Scientist: A helix-borne tryptophan, with two binder phenylalanines against it, marks this site on a bacterial core-binding (CB) domain-containing protein. Our binder is a nanobody, numbered sequentially rather than by an antibody scheme.

The target is: MKPTEDWIKDWRYGVDPNLEKSVSEGLIEIFKDFWLWANLDTKSKSTQQRYSAALHALGGYLIEQIGNSTIYSGTTQDFLAGYIDAGEGPLIYQDNEGWQNELDTVCRKLYKYLGSQC

The starting nanobody is: QLQLVESGGGLVQAGGSLRLSCTASGSSDVMGWFRQGPGKEREFVASIFIRSGITYYADSVKGRFTISRDNAKNTLYLQMNSLKSEDTAVYYCAAGNSYNFFYNVDHWGKGTRVTVSS

Structure prediction before any mutation:
Amino acid sequence: MKPTEDWIKDWRYGVDPNLEKSVSEGLIEIFKDFWLWANLDTKSKSTQQRYSAALHALGGYLIEQIGNSTIYSGTTQDFLAGYIDAGEGPLIYQDNEGWQNELDTVCRKLYKYLGSQC
Amino acid sequence: QLQLVESGGGLVQAGGSLRLSCTASGSSDVMGWFRQGPGKEREFVASIFIRSGITYYADSVKGRFTISRDNAKNTLYLQMNSLKSEDTAVYYCAAGNSYNFFYNVDHWGKGTRVTVSS
Repeated sequence: MKPTEDWIKDWRYGVDPNLEKSVSEGLIEIFKDFWLWANLDTKSKSTQQRYSAALHALGGYLIEQIGNSTIYSGTTQDFLAGYIDAGEGPLIYQDNEGWQNELDTVCRKLYKYLGSQC
Repeated sequence: QLQLVESGGGLVQAGGSLRLSCTASGSSDVMGWFRQGPGKEREFVASIFIRSGITYYADSVKGRFTISRDNAKNTLYLQMNSLKSEDTAVYYCAAGNSYNFFYNVDHWGKGTRVTVSS
């Protein structure tokens, strides 16, 4: 349900394993802190699953971008912010508007969290 | 190349239980179940990420269905309890990668029919 180190097992693209591991660890720490900031442990199990699924999918997507020769620079937070700073998440669920809308909602809240940590 | 073979479908009375199986010829990052009811679009039911064991469920089946996997038998299960007439569908085993499974399923089974009578 909430973010754990086990998520990193699912985020393996394989092109640059050392960078992928380092970024994955950074993402998990950000997601754990976001989970606490948003008080998600106090929400319904349905809400917790929606956030969990969205964050897990976002992490996997970002690691694939690294493997697809995306130029990576700056911090993990800067990298993440660049994919969610337009008021929506990356387009992951092209044929499922409901899942994409849930992802976008989670990414908007995550982006608000990232701004609060300046 | 990855082959998925479903079994366990059949006729069951409302309130009853049924367990579906899917045997895979190889490995994938995520496996799951989709279903297509009469005159409806194919919809997500449940998924399990193979390396982490993390599971996700559609809201319509949460609390009633349980996805699991036997790694030794390379077999995916869907335990369906408290069945309702709206669960009547062809159930498809599916396999894909970790971040776009719900959008771009790489492999589909042929399906197994479940009919829930009232």

How do they meet?

Colleague: Every structure and outcome here comes from computation, not measurement. That tryptophan is target Trp99, touched by binder Phe44 and Phe102. Binder Phe49, Tyr56 and Tyr99 lie against the target's helices, and Tyr103 meets its loop from Ile92 to Asp95. Each variant is compared with the parent sequence, the best design so far.

Scientist: Would changing binder Tyr56 to Arg improve our hit?

Colleague: No, it is a predicted setback. The tyrosine rests against target Gln49, Ser52 and Ala53, hydrogen-bonding to that serine. The variant has no reliable pose, but a flexible, charged chain presumably replaces the flat ring poorly.

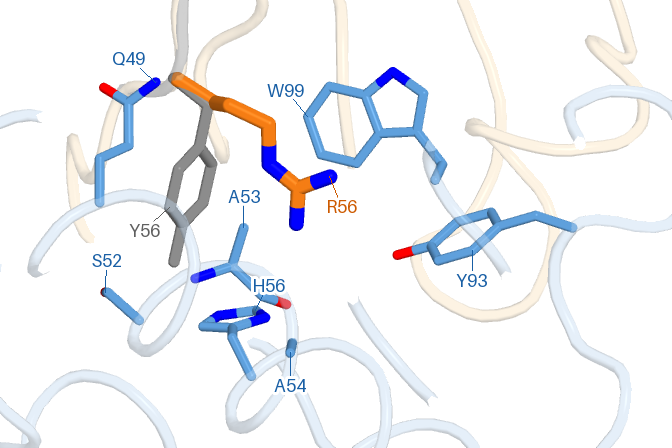
Binder Tyr56 to Arg, laid onto the parent's pose, with the old side chain gray, the new one orange and target residues, including Gln49, Ser52 and Ala53, blue. These views use one predicted model apiece and draw its polar contacts as dashes; the discussion ignores those that don't recur across predictions.

Scientist: Is predicted binding preserved, improved or reduced following binder Phe49 to Arg?

Colleague: Greatly reduced, in the prediction. The phenylalanine lies against target Asp10 and His56. Arginine might seem a partner for that aspartate, but the variant cannot be placed with confidence, suggesting that the ring's fit matters more than charge.

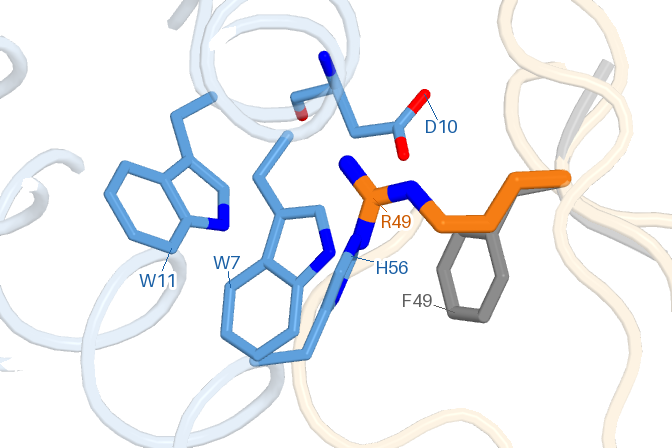
Binder Phe49 to Arg, overlaid on the parent's pose near target Asp10 and His56.

Scientist: What do you predict for binder Arg51 to Lys together with Tyr103 to Asp?

Colleague: Much stronger engagement is predicted, and both edits enter the parent sequence. Lysine keeps the contact with target Lys9 and, in this model, avoids arginine's close approach to the positive target Arg12. Aspartate trades tyrosine's broad loop packing for hydrogen bonds to the backbone of target Gln94 and Asp95, despite the latter's matching charge. Binder Tyr99 and Asn100 also gain contact with target Ile92. The loop may be better seated, but neither edit can take sole credit.

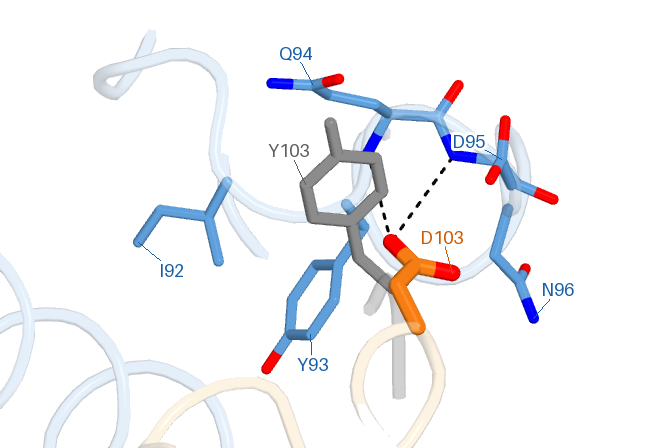
Binder Tyr103 to Asp beside the target loop from Ile92 to Asn96.

Scientist: Would the nanobody be expected to bind better or worse after changing its Tyr99 to Pro?

Colleague: Far worse, by prediction, with no dependable pose. The tyrosine covers target Gly60, Tyr61, Glu64 and Ile92 and hydrogen-bonds to the glutamate. Proline lacks that reach and may also distort the binder's loop.

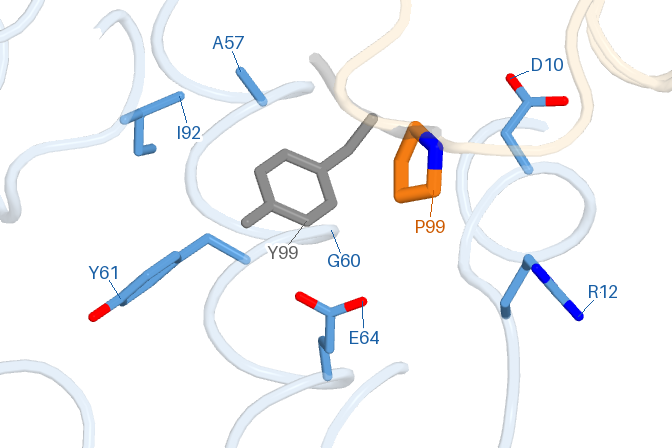
Binder Tyr99 to Pro, overlaid on the parent's pose near target Gly60, Tyr61, Glu64 and Ile92.

Scientist: Is weaker binding predicted for binder Phe49 to Ile?

Colleague: Yes, much weaker binding is predicted. No convincing arrangement replaces the ring's contacts with target Asp10 and His56. Isoleucine is hydrophobic too, so the flat aromatic shape seems to count.

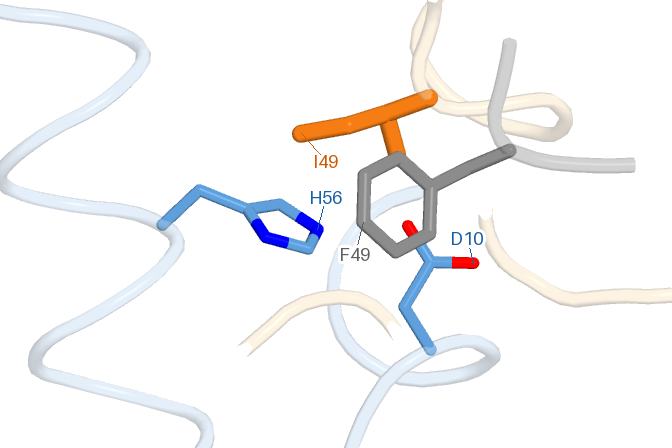
Binder Phe49 to Ile beside target Asp10 and His56.

Scientist: Would you expect binder Tyr99 to Phe plus Phe102 to Val to destabilise the complex?

Colleague: Yes, severe destabilisation is expected, and the pose is uncertain. One edit removes the hydroxyl that can bond to target Glu64, and the other removes the ring against target Tyr93 and Trp99. This variant cannot separate their effects.

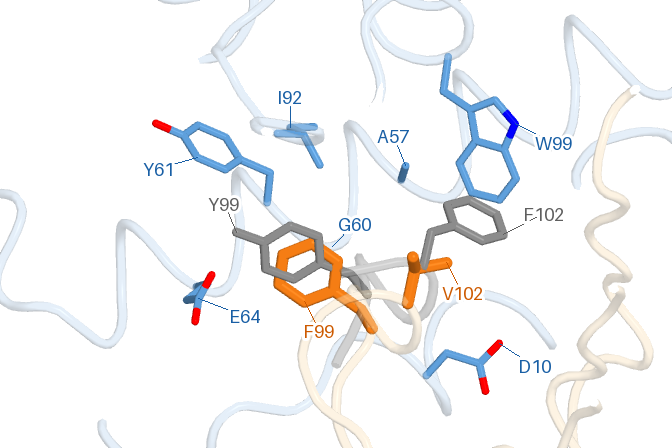
Binder Tyr99 to Phe and Phe102 to Val, with target Tyr61, Glu64, Ile92 and Trp99.

Scientist: Would a variant with binder Ile54 to Pro and Asn97 to Ser be an improvement?

Colleague: No, a large setback is predicted, without a trustworthy pose. The isoleucine touches target Trp7, while the asparagine has no steady target partner. Proline may disturb the backbone, but either edit could be responsible.

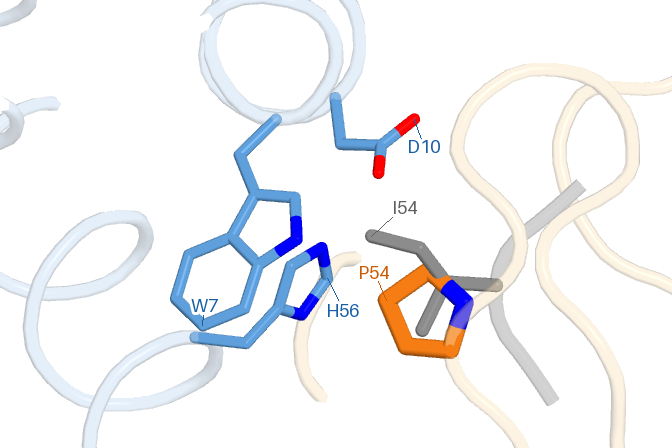
Binder Ile54 to Pro near target Trp7, Asp10 and His56.

Scientist: How does binding fare following binder Tyr56 to His and Asn100 to Asp?

Colleague: Predicted binding is sharply reduced, and no clear pose emerges. The tyrosine lines target Gln49, Ser52, Ala53 and His56, and the asparagine hydrogen-bonds to the backbone of target Ile92. Histidine offers a smaller ring and aspartate lacks the amide's hydrogen-bond donor, so both could contribute.

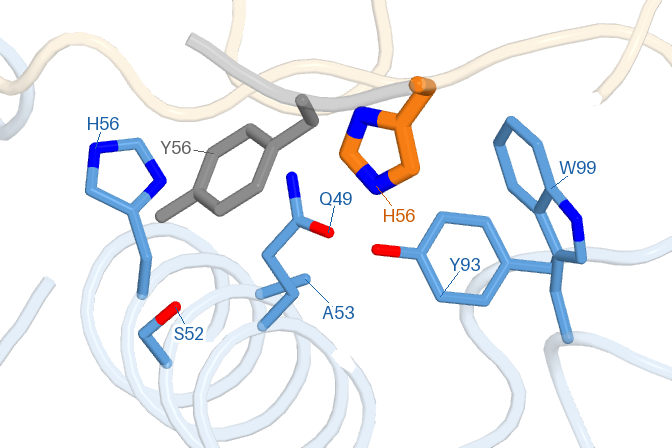
Binder Tyr56 to His near target Gln49, Ser52, Ala53 and His56.

Scientist: Predict the consequence of binder Ile54 to Phe.

Colleague: Stronger engagement is expected, so this edit is carried forward. The ring keeps the contact with target Trp7 and adds target Ser52, Ala53 and His56. Meanwhile, binder Tyr56 leaves target Gln49 and moves its hydrogen bonds from target Ser52 to His56 and the backbone of Ala53 and Ala57. Either change may help, though neither is established as the cause.

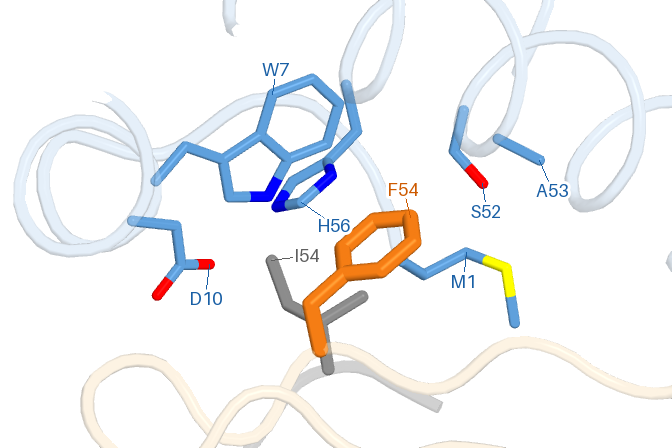
Binder Ile54 to Phe among target Trp7, Ser52, Ala53 and His56.

Scientist: Is modelled binding better or worse after binder Phe49 to Gln?

Colleague: Much worse, as modelled. The ring against target Asp10 and His56 is gone, and the binder finds no reliable placement. A polar amide apparently cannot stand in for the aromatic face either.

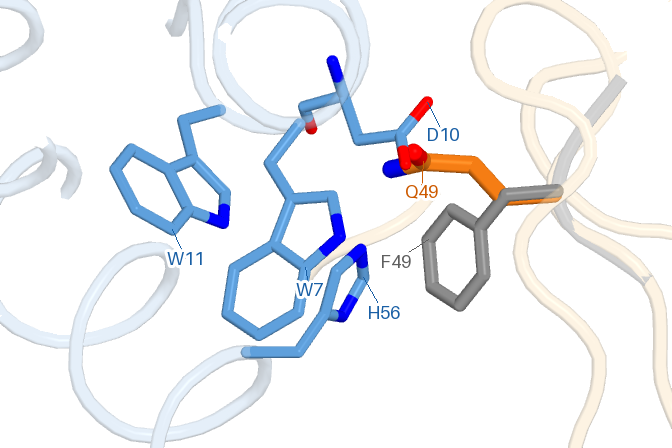
Binder Phe49 to Gln, overlaid on the parent's pose near target Asp10 and His56.

Scientist: Is the binder Phe54 to Ser variant expected to bind less well than the parent sequence?

Colleague: Yes, weaker binding is expected. Serine hydrogen-bonds to target Trp7, but the ring's packing disappears and binder Tyr56 loses its new hydrogen bonds. Polar contacts gained elsewhere, including binder Tyr99 with target Glu64, seem not to compensate.

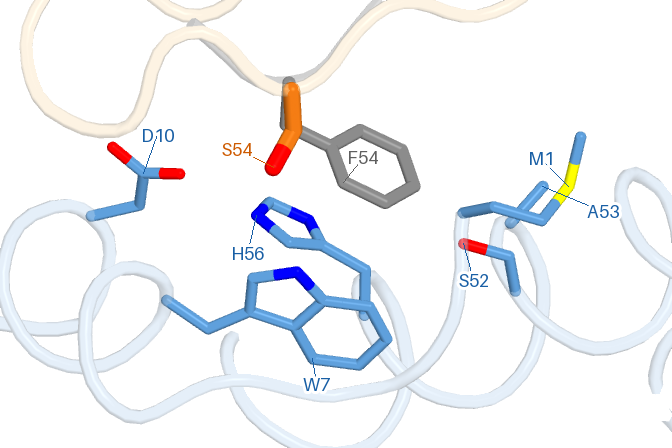
Binder Phe54 to Ser near target Trp7, Ser52, Ala53 and His56.

Scientist: Would you expect binder Asn100 to Met with Phe102 to Gln to destabilise the complex?

Colleague: Yes, the modelled complex is less stable. Methionine still touches target Ile92 and Tyr93 but loses the hydrogen bond to the Ile92 backbone. Glutamine keeps contact with target Trp99 but not Asn96. Either loss might explain it.

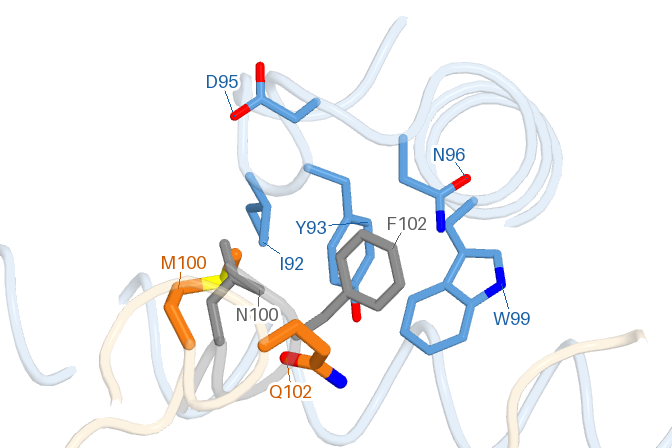
Binder Asn100 to Met and Phe102 to Gln beside target Ile92, Tyr93, Asn96 and Trp99.

Scientist: Would adopting binder Phe49 to Ile and Tyr99 to Met improve our hit?

Colleague: No, that is a major computed setback, in a different pose. Binder residue 49 leaves target Asp10 and His56 for Trp99. Binder residue 99 leaves the target's Gly60 patch for Arg50, Ala53, Tyr93, Trp99 and Glu102. The two rings together may help set the binder's orientation.

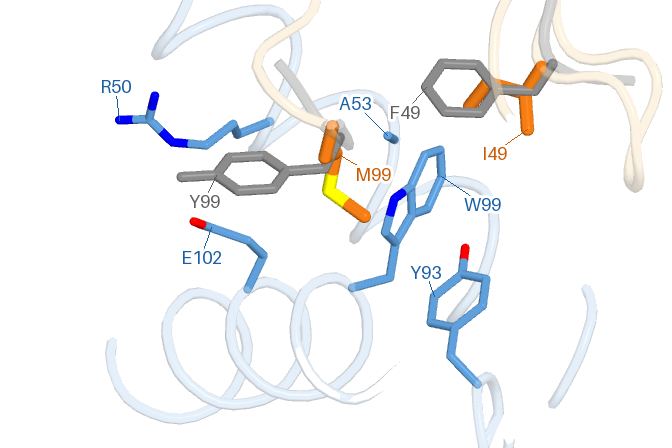
Binder Tyr99 to Met and Phe49 to Ile, with the old binder laid onto the new pose near target Arg50, Tyr93 and Trp99.

Scientist: Is computed binding preserved, improved or reduced following binder Phe54 to Thr?

Colleague: Preserved, in the prediction, so the parent sequence keeps phenylalanine. Threonine only grazes target Trp7, Asp10 and His56, and binder Tyr56 returns its hydrogen bonds to target Ser52. The contacts do not explain why so little packing matches the ring when serine falls short.

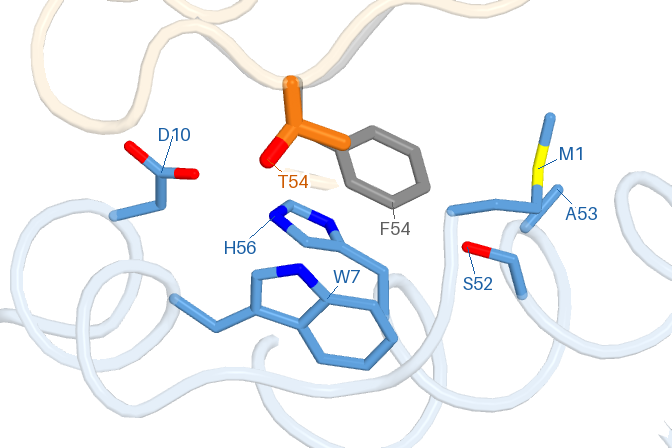
Binder Phe54 to Thr near target Trp7, Asp10 and His56.

Scientist: What does binder Ser98 to His do for target engagement?

Colleague: It is predicted to strengthen it, and the edit joins the parent sequence. Serine has no consistent target contact, whereas histidine hydrogen-bonds to target Glu64. The longer side chain plausibly brings a donor within reach of the carboxylate.

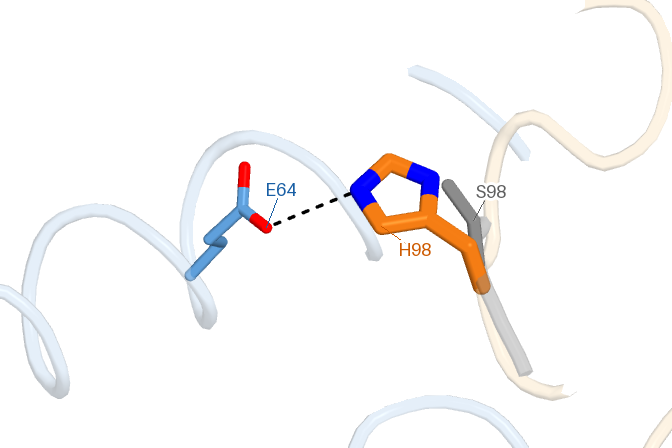
Binder Ser98 to His beside target Glu64.

Scientist: Would predicted binding be better or worse after binder Tyr99 to Phe alone?

Colleague: Far worse, according to the prediction. The ring keeps target Ala57 and Gly60 and picks up His56, but loses Tyr61, Glu64 and Ile92. Binder Tyr56 and Asn100 also lose some packing. The hydroxyl seems to help position the ring, although its hydrogen bond to target Glu64 appears in only some designs.

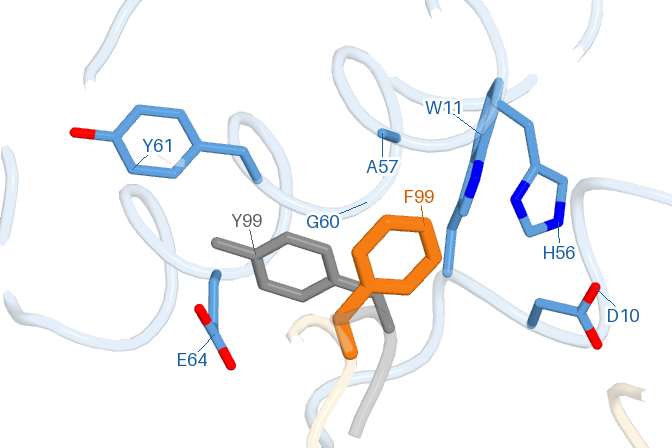
Binder Tyr99 to Phe among target His56, Ala57, Gly60, Tyr61 and Glu64.

Scientist: Which design is best overall?

Colleague: The one carrying Arg51 to Lys, Ile54 to Phe, Ser98 to His and Tyr103 to Asp. Its predicted binding is far better than the starting nanobody's, and its interface is confidently modelled.

Its sequence is: QLQLVESGGGLVQAGGSLRLSCTASGSSDVMGWFRQGPGKEREFVASIFIKSGFTYYADSVKGRFTISRDNAKNTLYLQMNSLKSEDTAVYYCAAGNHYNFFDNVDHWGKGTRVTVSS

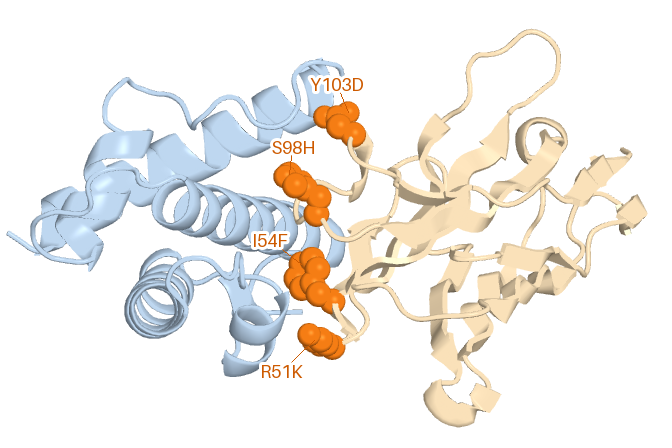
The whole final complex, with the target pale blue, the binder pale orange and side chains that differ from the start as orange spheres.

Scientist: So what does this target want from a binder?

Colleague: The predictions favor aromatic rings against its helices: binder Phe49 on target Asp10 and His56, binder Tyr56 beside target Ala53, and binder Tyr99, hydroxyl included, across target Gly60, Tyr61 and Glu64. Binder position 54 is more tolerant, with phenylalanine and threonine comparable and serine poorer.

Around that core they favor binder His98 as a partner for target Glu64, and binder Lys51 with Asp103, supported only as a pair. Keeping binder Asn100 against the target's Ile92 backbone and binder Phe102 against target Trp99 also looks preferable, though that rests on combined edits. They disfavor replacing the binder's rings at 49, 56 and 99, even with something as similar as phenylalanine at 99, and both variants that introduce proline fare badly.